# Shaping a minibinder for an Ecp2 effector domain protein

Our target is an Ecp2 effector protein domain-containing protein from Monosporascus.

Here is the target: MVAFTKSILSLLAIAAFTNAAPTTDADSATVKRQRGVSCFDTDNENERASLSGAVECINYLASLGDTPCSASVGGTAFCNRPGVQITGIADTWQGAVSPCNNVARAAGAILDRCSRPGDNTVKGQNPAWGNGDLLVDIRNLVPIS

And here is our starting binder: NEIKEKVKDFAEKLYDKSKVSEEELKEIWEGYEKSLSKEDFKEFKEIFMKYAADYMSYVLSLQ

Folding the sequences together gives this model.
Amino acid sequence: MVAFTKSILSLLAIAAFTNAAPTTDADSATVKRQRGVSCFDTDNENERASLSGAVECINYLASLGDTPCSASVGGTAFCNRPGVQITGIADTWQGAVSPCNNVARAAGAILDRCSRPGDNTVKGQNPAWGNGDLLVDIRNLVPIS
Amino acid sequence: NEIKEKVKDFAEKLYDKSKVSEEELKEIWEGYEKSLSKEDFKEFKEIFMKYAADYMSYVLSLQ
Repeated sequence: MVAFTKSILSLLAIAAFTNAAPTTDADSATVKRQRGVSCFDTDNENERASLSGAVECINYLASLGDTPCSASVGGTAFCNRPGVQITGIADTWQGAVSPCNNVARAAGAILDRCSRPGDNTVKGQNPAWGNGDLLVDIRNLVPIS
Repeated sequence: NEIKEKVKDFAEKLYDKSKVSEEELKEIWEGYEKSLSKEDFKEFKEIFMKYAADYMSYVLSLQ
């Protein structure tokens, strides 16, 4: 009787391991870090960027490391390649700045979420990594002439 | 929506530089920052940033 009582207490420890509460983490803190990527459908298919050109721009911006990427309210081109422009847009008149590798990280997330596999095009926006004042935009800015 | 109309007006002026100077645009932006409530100016900025490139493409298409 007594020895089996100790074993029953060991079974209570097993029940504690079946407690799923620690994975309650759809944690609010995690959720608030995931905002920002917007994928755009558009009337104008010509504004969708080349995925391969966007990758070239991302590699270029990542290679710049901590070099500042500064943008104005009206937009500043960070990288142009055939079929793509990566632009920064500030939400303050004074402008916004992020390390270019953080722009590249934000652009990478746009590609991960917004690439269209049928034709390898992308159009979207995401705040620069760690800086909500600078918005990164990927599209093909080819005006209708 | 009055805030959306302010965004449209500002974006058209910003991307059609033949109509207003950068100093005039600064005055409009800072004027909204001072005159709108914090909530309304936050909404103005959010709408502007979401659609800024669409307004730029629209203005260029009128040329």

Every structure and binding effect we discuss comes from computation, and none from measurement.

## Helix 3 and the target's strands

We begin with two changes in the binder's third helix, A53P and L60V, and the modelled interface improves. A53 rested against target R139 alone, whereas proline also reaches target I89, D137 and L141. Binder L60 only grazed target I144, and valine keeps no lasting contact.

The binder also resettles. Its K45 forms a salt bridge with target D91, its K50 a backbone hydrogen bond with target R139, and its M56 meets target G75, while its L14 leaves target V73 and its W29 leaves target D91. We cannot yet divide the credit. Both changes go into the current lead, the design we build on and compare against.

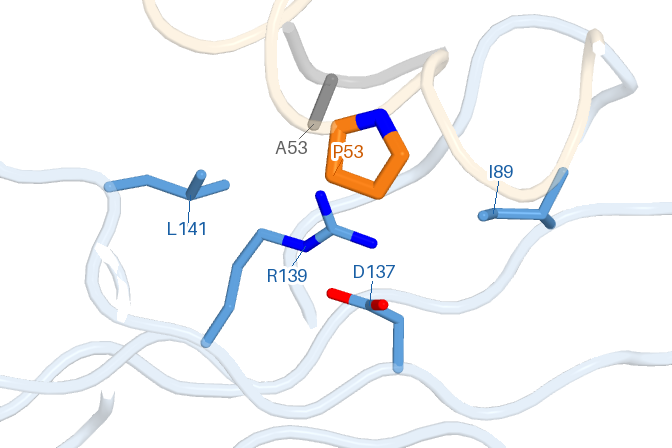
A53P beside target I89, D137, R139 and L141, with the old binder laid onto the new pose, the old side chain gray, the new one orange and the target's residues blue. Here and below, any dashes link polar atoms that lie close in one sampled model; the description keeps to bonds found in a majority of the models.

## Around target W93, and the binder's ends

Moving to helix 2, we try K26R, and predicted binding is essentially unchanged. The pose shifts, but arginine lies against target W93 as lysine did. Both offer the ring a long, flexible, positively charged chain, which may make them interchangeable. We keep K26.

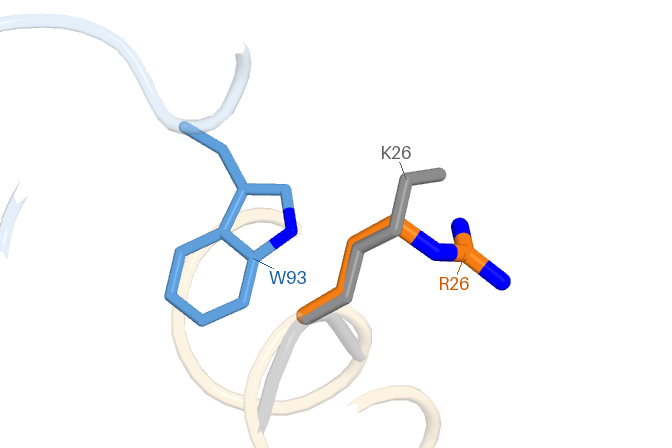
K26R next to target W93, with the old binder overlaid on the new pose.

One position earlier, L25Y is predicted to bind more weakly. Leucine and tyrosine both contact target W93, but the binder moves, perhaps to accommodate the larger, stiffer ring. We set it aside.

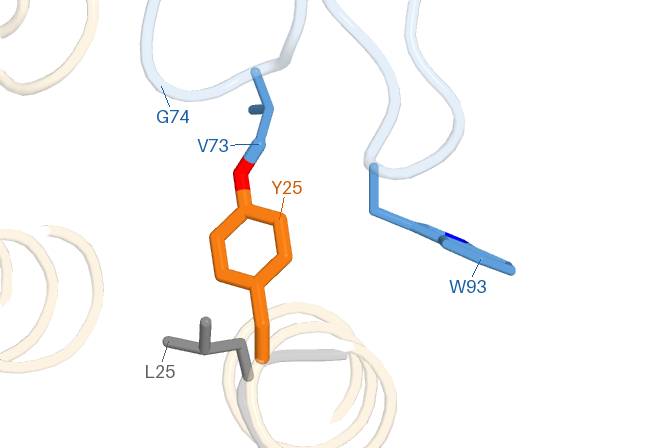
L25Y with target V73, G74 and W93, the binders superimposed.

K4W, near the start of helix 1, comes out level with the current lead. Although the pose changes, neither side chain holds a contact with the target, so the large ring seems to have nothing to work with. K4 stays.

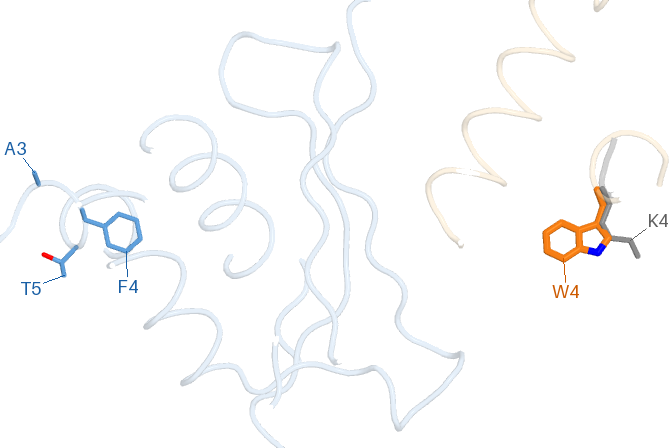
K4W with target A3, F4 and T5.

V60L restores the original residue at the binder's other end, and the score hardly moves. The binder repositions, with neither residue engaging the target steadily. Since this candidate differs from the start only by A53P, we can infer that proline supplied the earlier gain. We continue with V60.

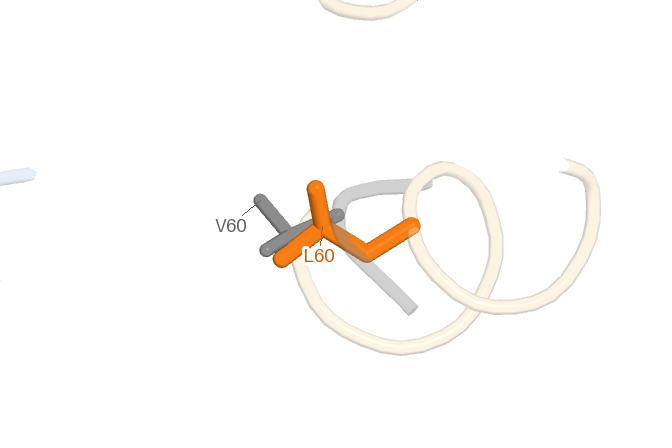
V60L, with no target residue near enough to draw.

Back on helix 2, K26W makes the modelled interface deteriorate. The tryptophan touches target W93, as lysine did, in an altered pose, so the contact alone offers no explanation. Given that arginine was tolerated, flexibility or positive charge may matter here. We retain lysine.

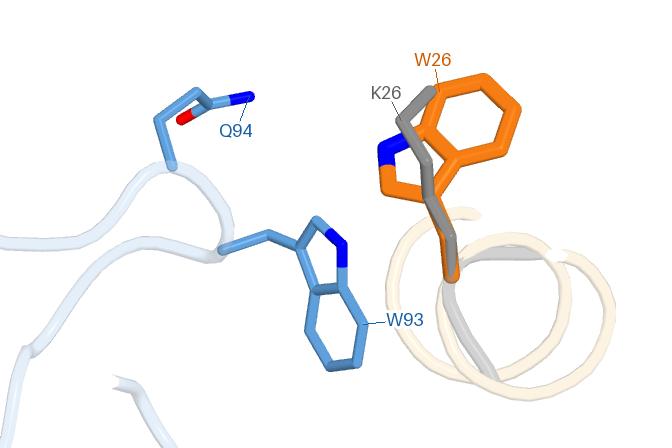
K26W near target W93 and Q94, the binders superimposed.

## The middle of helix 3

With M49F, we get a tie by the score. Phenylalanine reproduces methionine's packing against target I89, D91 and L135, along with the backbone hydrogen bond to target Q125. This partly greasy patch apparently accepts either large hydrophobic residue, and we leave M49 in place.

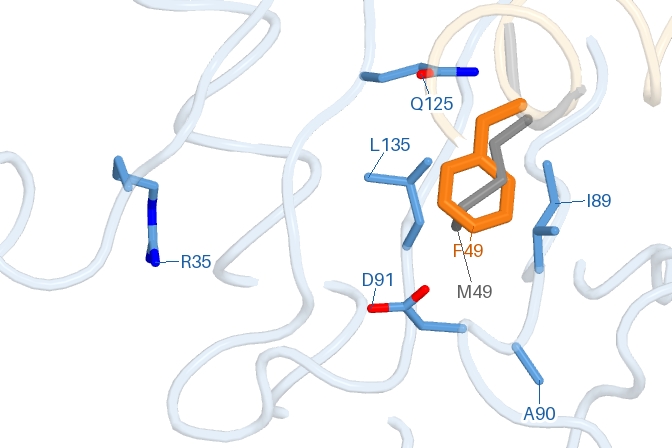
M49F among target R35, I89, A90, D91, Q125 and L135.

Now we reverse a charge with D54K, and the candidate is inferior by the score. Binder D54 sits near the like charge of target E47 but forms a salt bridge with target R139. Lysine gives up that bridge and, as the binder shifts, merely brushes target E47 and I144. The bridge seems worth more than relief from the repulsion, so aspartate stays.

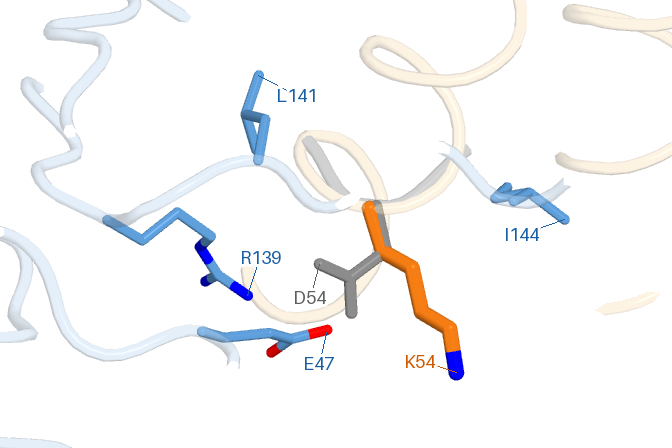
D54K with target E47, R139, L141 and I144.

## The target's loops and the interface rim

L25G removes a side chain from helix 2, and the modelled interface holds steady. The pose adjusts, and leucine's packing against target W93 dwindles to a faint touch. That packing looks dispensable, but we do not adopt the change.

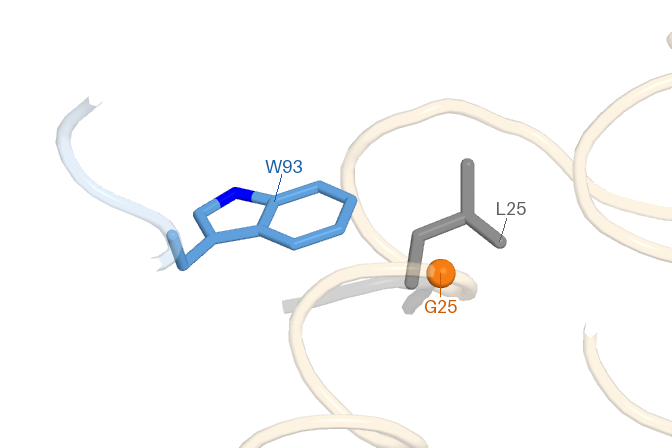
L25G beside target W93.

On helix 1, K4R is predicted to bind about as tightly as the current lead. The binder moves, yet arginine, like lysine and tryptophan, finds no regular partner on the target. Again we keep K4.

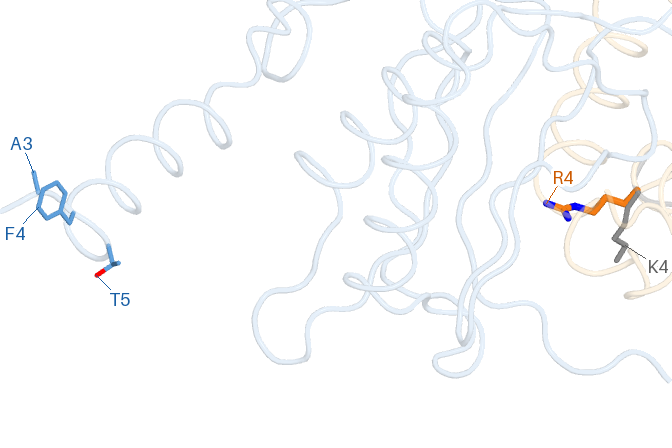
K4R with target A3, F4 and T5.

Our next candidate pairs F10H with D54L and is predicted to bind far more weakly. Binder F10 lightly touched target V73 and W93, and histidine loses even that. Leucine at 54 rests against target E47 and I144 but cannot form the salt bridge to target R139.

In the new pose, binder Y15 abandons its packing and hydrogen bond with the backbone of target G74 and meets target I144, while binder W29 regains target D91. The lost polar contacts are a plausible cause, though we cannot assign the large drop to either change alone. We take neither.

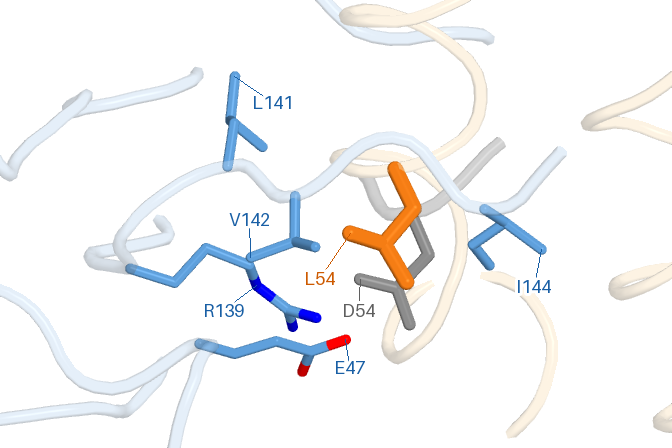
D54L with target E47, R139, L141, V142 and I144.

Near the end of helix 3, S61M makes no appreciable difference to the score. Serine already contacts target P143, and methionine does likewise in a shifted pose, its extra length finding no new partner. S61 remains.

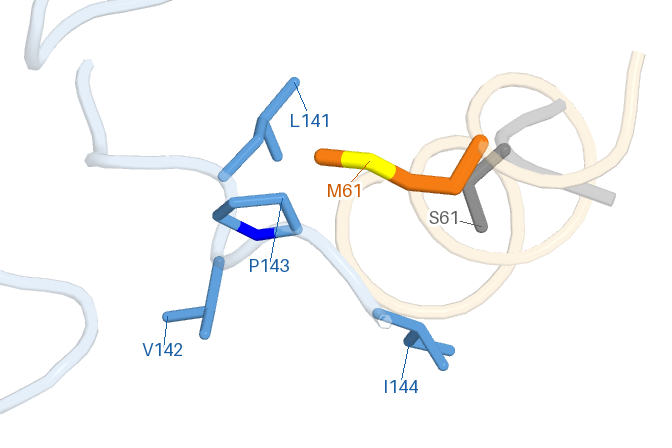
S61M near target L141, V142, P143 and I144, the binders superimposed.

We return to helix 2 with L25A, which is predicted to bind more tightly. Alanine only skims target W93 where leucine pressed against it, so added contact cannot be the reason. Recall that tyrosine lost ground and glycine tied. Perhaps a small residue leaves room for the target's ring, and alanine provides that room while supporting the helix better than glycine. A25 joins the current lead.

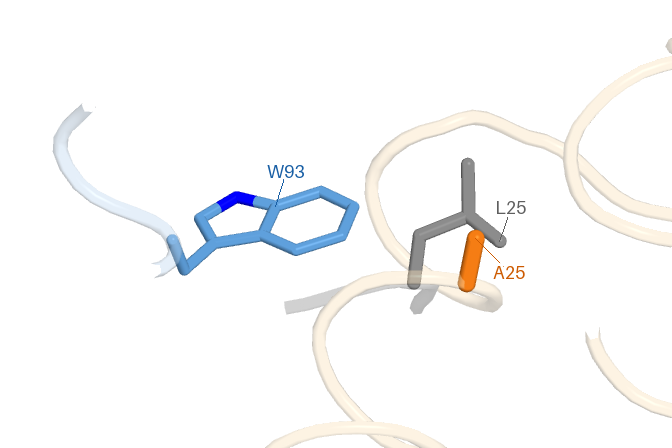
L25A beside target W93.

## Along the length of helix 3

K42R leaves the modelled interface about as good as before. Lysine had no persistent contact, and arginine just reaches target K32, a fellow positive charge that is unlikely to offer much. We stay with K42.

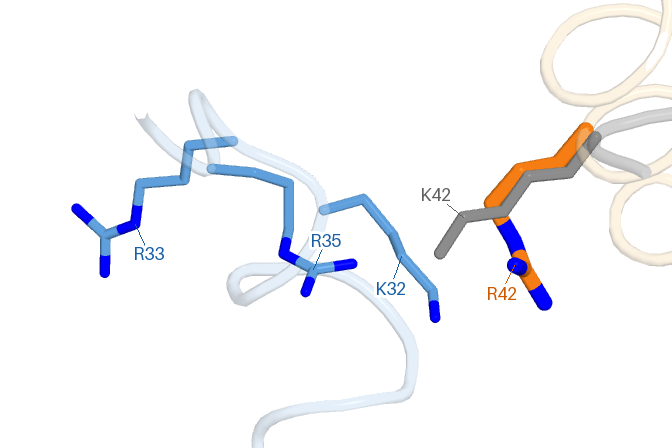
K42R with target K32, R33 and R35.

D54E lengthens the acidic side chain by one carbon, and the modelled interface deteriorates. Glutamate remains near the negative charge of target E47 but loses aspartate's salt bridge to target R139 and its packing against target I144. Binder W29 picks up target D91, evidently without compensating. The position of the charge appears to matter as well as its sign, and we keep D54.

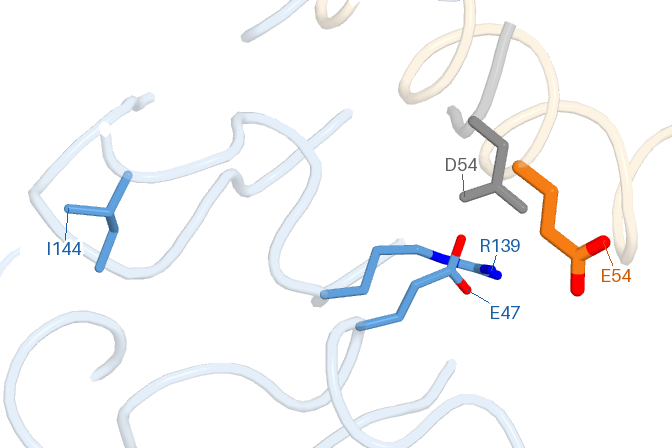
D54E with target E47, R139 and I144.

Next door, P53L proves far superior by the score. Proline contacted target I89, D137 and R139, and leucine keeps these while adding target T87. Its branched hydrophobic chain probably covers the strands more fully. It also restores the backbone NH that proline lacks, which should suit a helix.

As the binder resettles, its F10 packs against target V73 and its W29 against target D91, and the backbone hydrogen bond to target Q125 passes from binder M49 to K50. The salt bridges from binder K45 to target D91 and from binder K50 to target D43 disappear, so neither seems essential. We carry L53 forward.

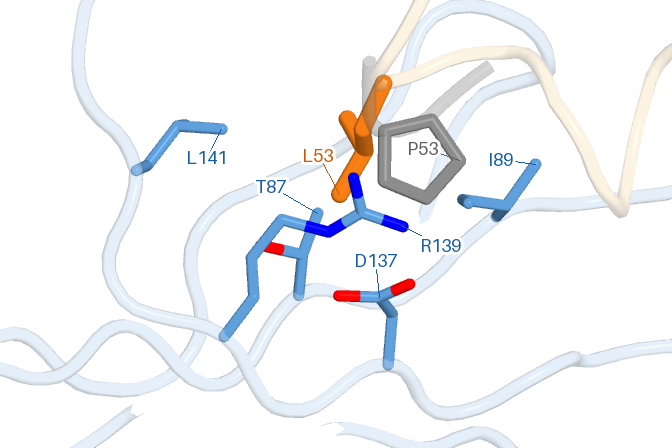
P53L against target T87, I89, D137, R139 and L141, the binders superimposed.

Farther along, Y58G gives a candidate predicted to bind more weakly. Neither residue has a sustained target contact, but the pose changes and binder F10 comes away from target V73. The effect is presumably indirect, with glycine loosening the helix that presents binder L53 and D54. We keep Y58.

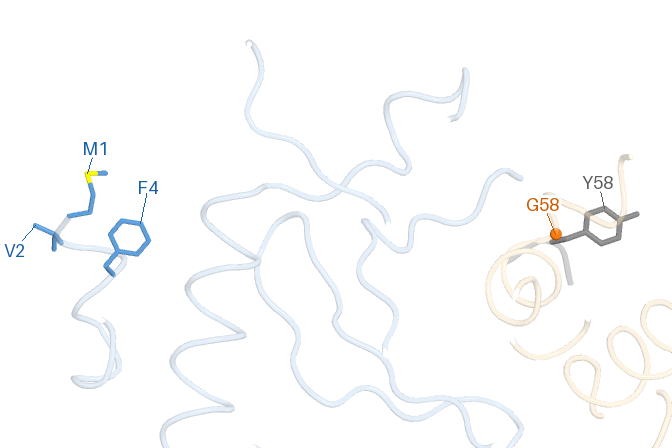
Y58G with target M1, V2 and F4.

## The interface as a whole

Our best design carries L25A, A53L and L60V. Its interface is modelled with confidence, and it is predicted to bind far more tightly than the starting binder.

Here is its sequence: NEIKEKVKDFAEKLYDKSKVSEEEAKEIWEGYEKSLSKEDFKEFKEIFMKYALDYMSYVVSLQ

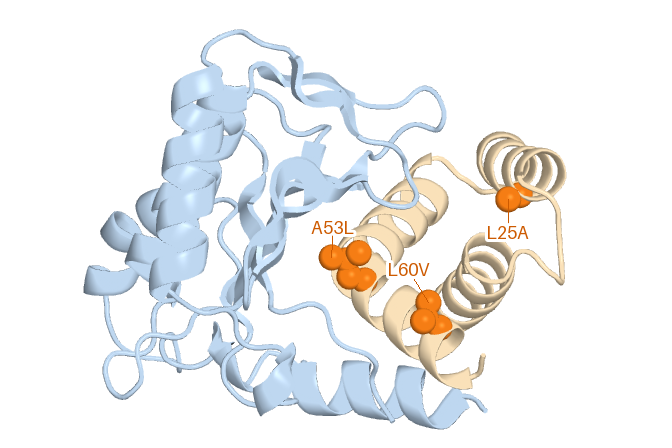
The whole final complex, with the target pale blue, the binder pale orange and the side chains changed by L25A, A53L and L60V as orange spheres.

So what does this target want? Over its strands, the predictions favor hydrophobic side chains on a well-formed helix. Leucine at binder position 53 covers target T87, I89, D137 and R139, and methionine or phenylalanine at 49 covers target I89 and L135. Beside them, they favor aspartate at 54, paired with target R139. Every candidate that replaces it loses that salt bridge and falls behind.

At the target's loops, the favored design uses aromatic and other nonpolar residues. Binder F10, L14, W29 and F48 gather around target V73 and W93, and binder Y15 hydrogen-bonds to the backbone of target G74, although none of these is tested alone. Near target W93, the predictions prefer alanine at binder position 25 and lysine or arginine at 26.

They disfavor bulky rings at binder positions 25 and 26, and glycine at 58, even though that position makes no steady contact. They are indifferent to the changes tried at the peripheral binder positions 4, 42, 60 and 61.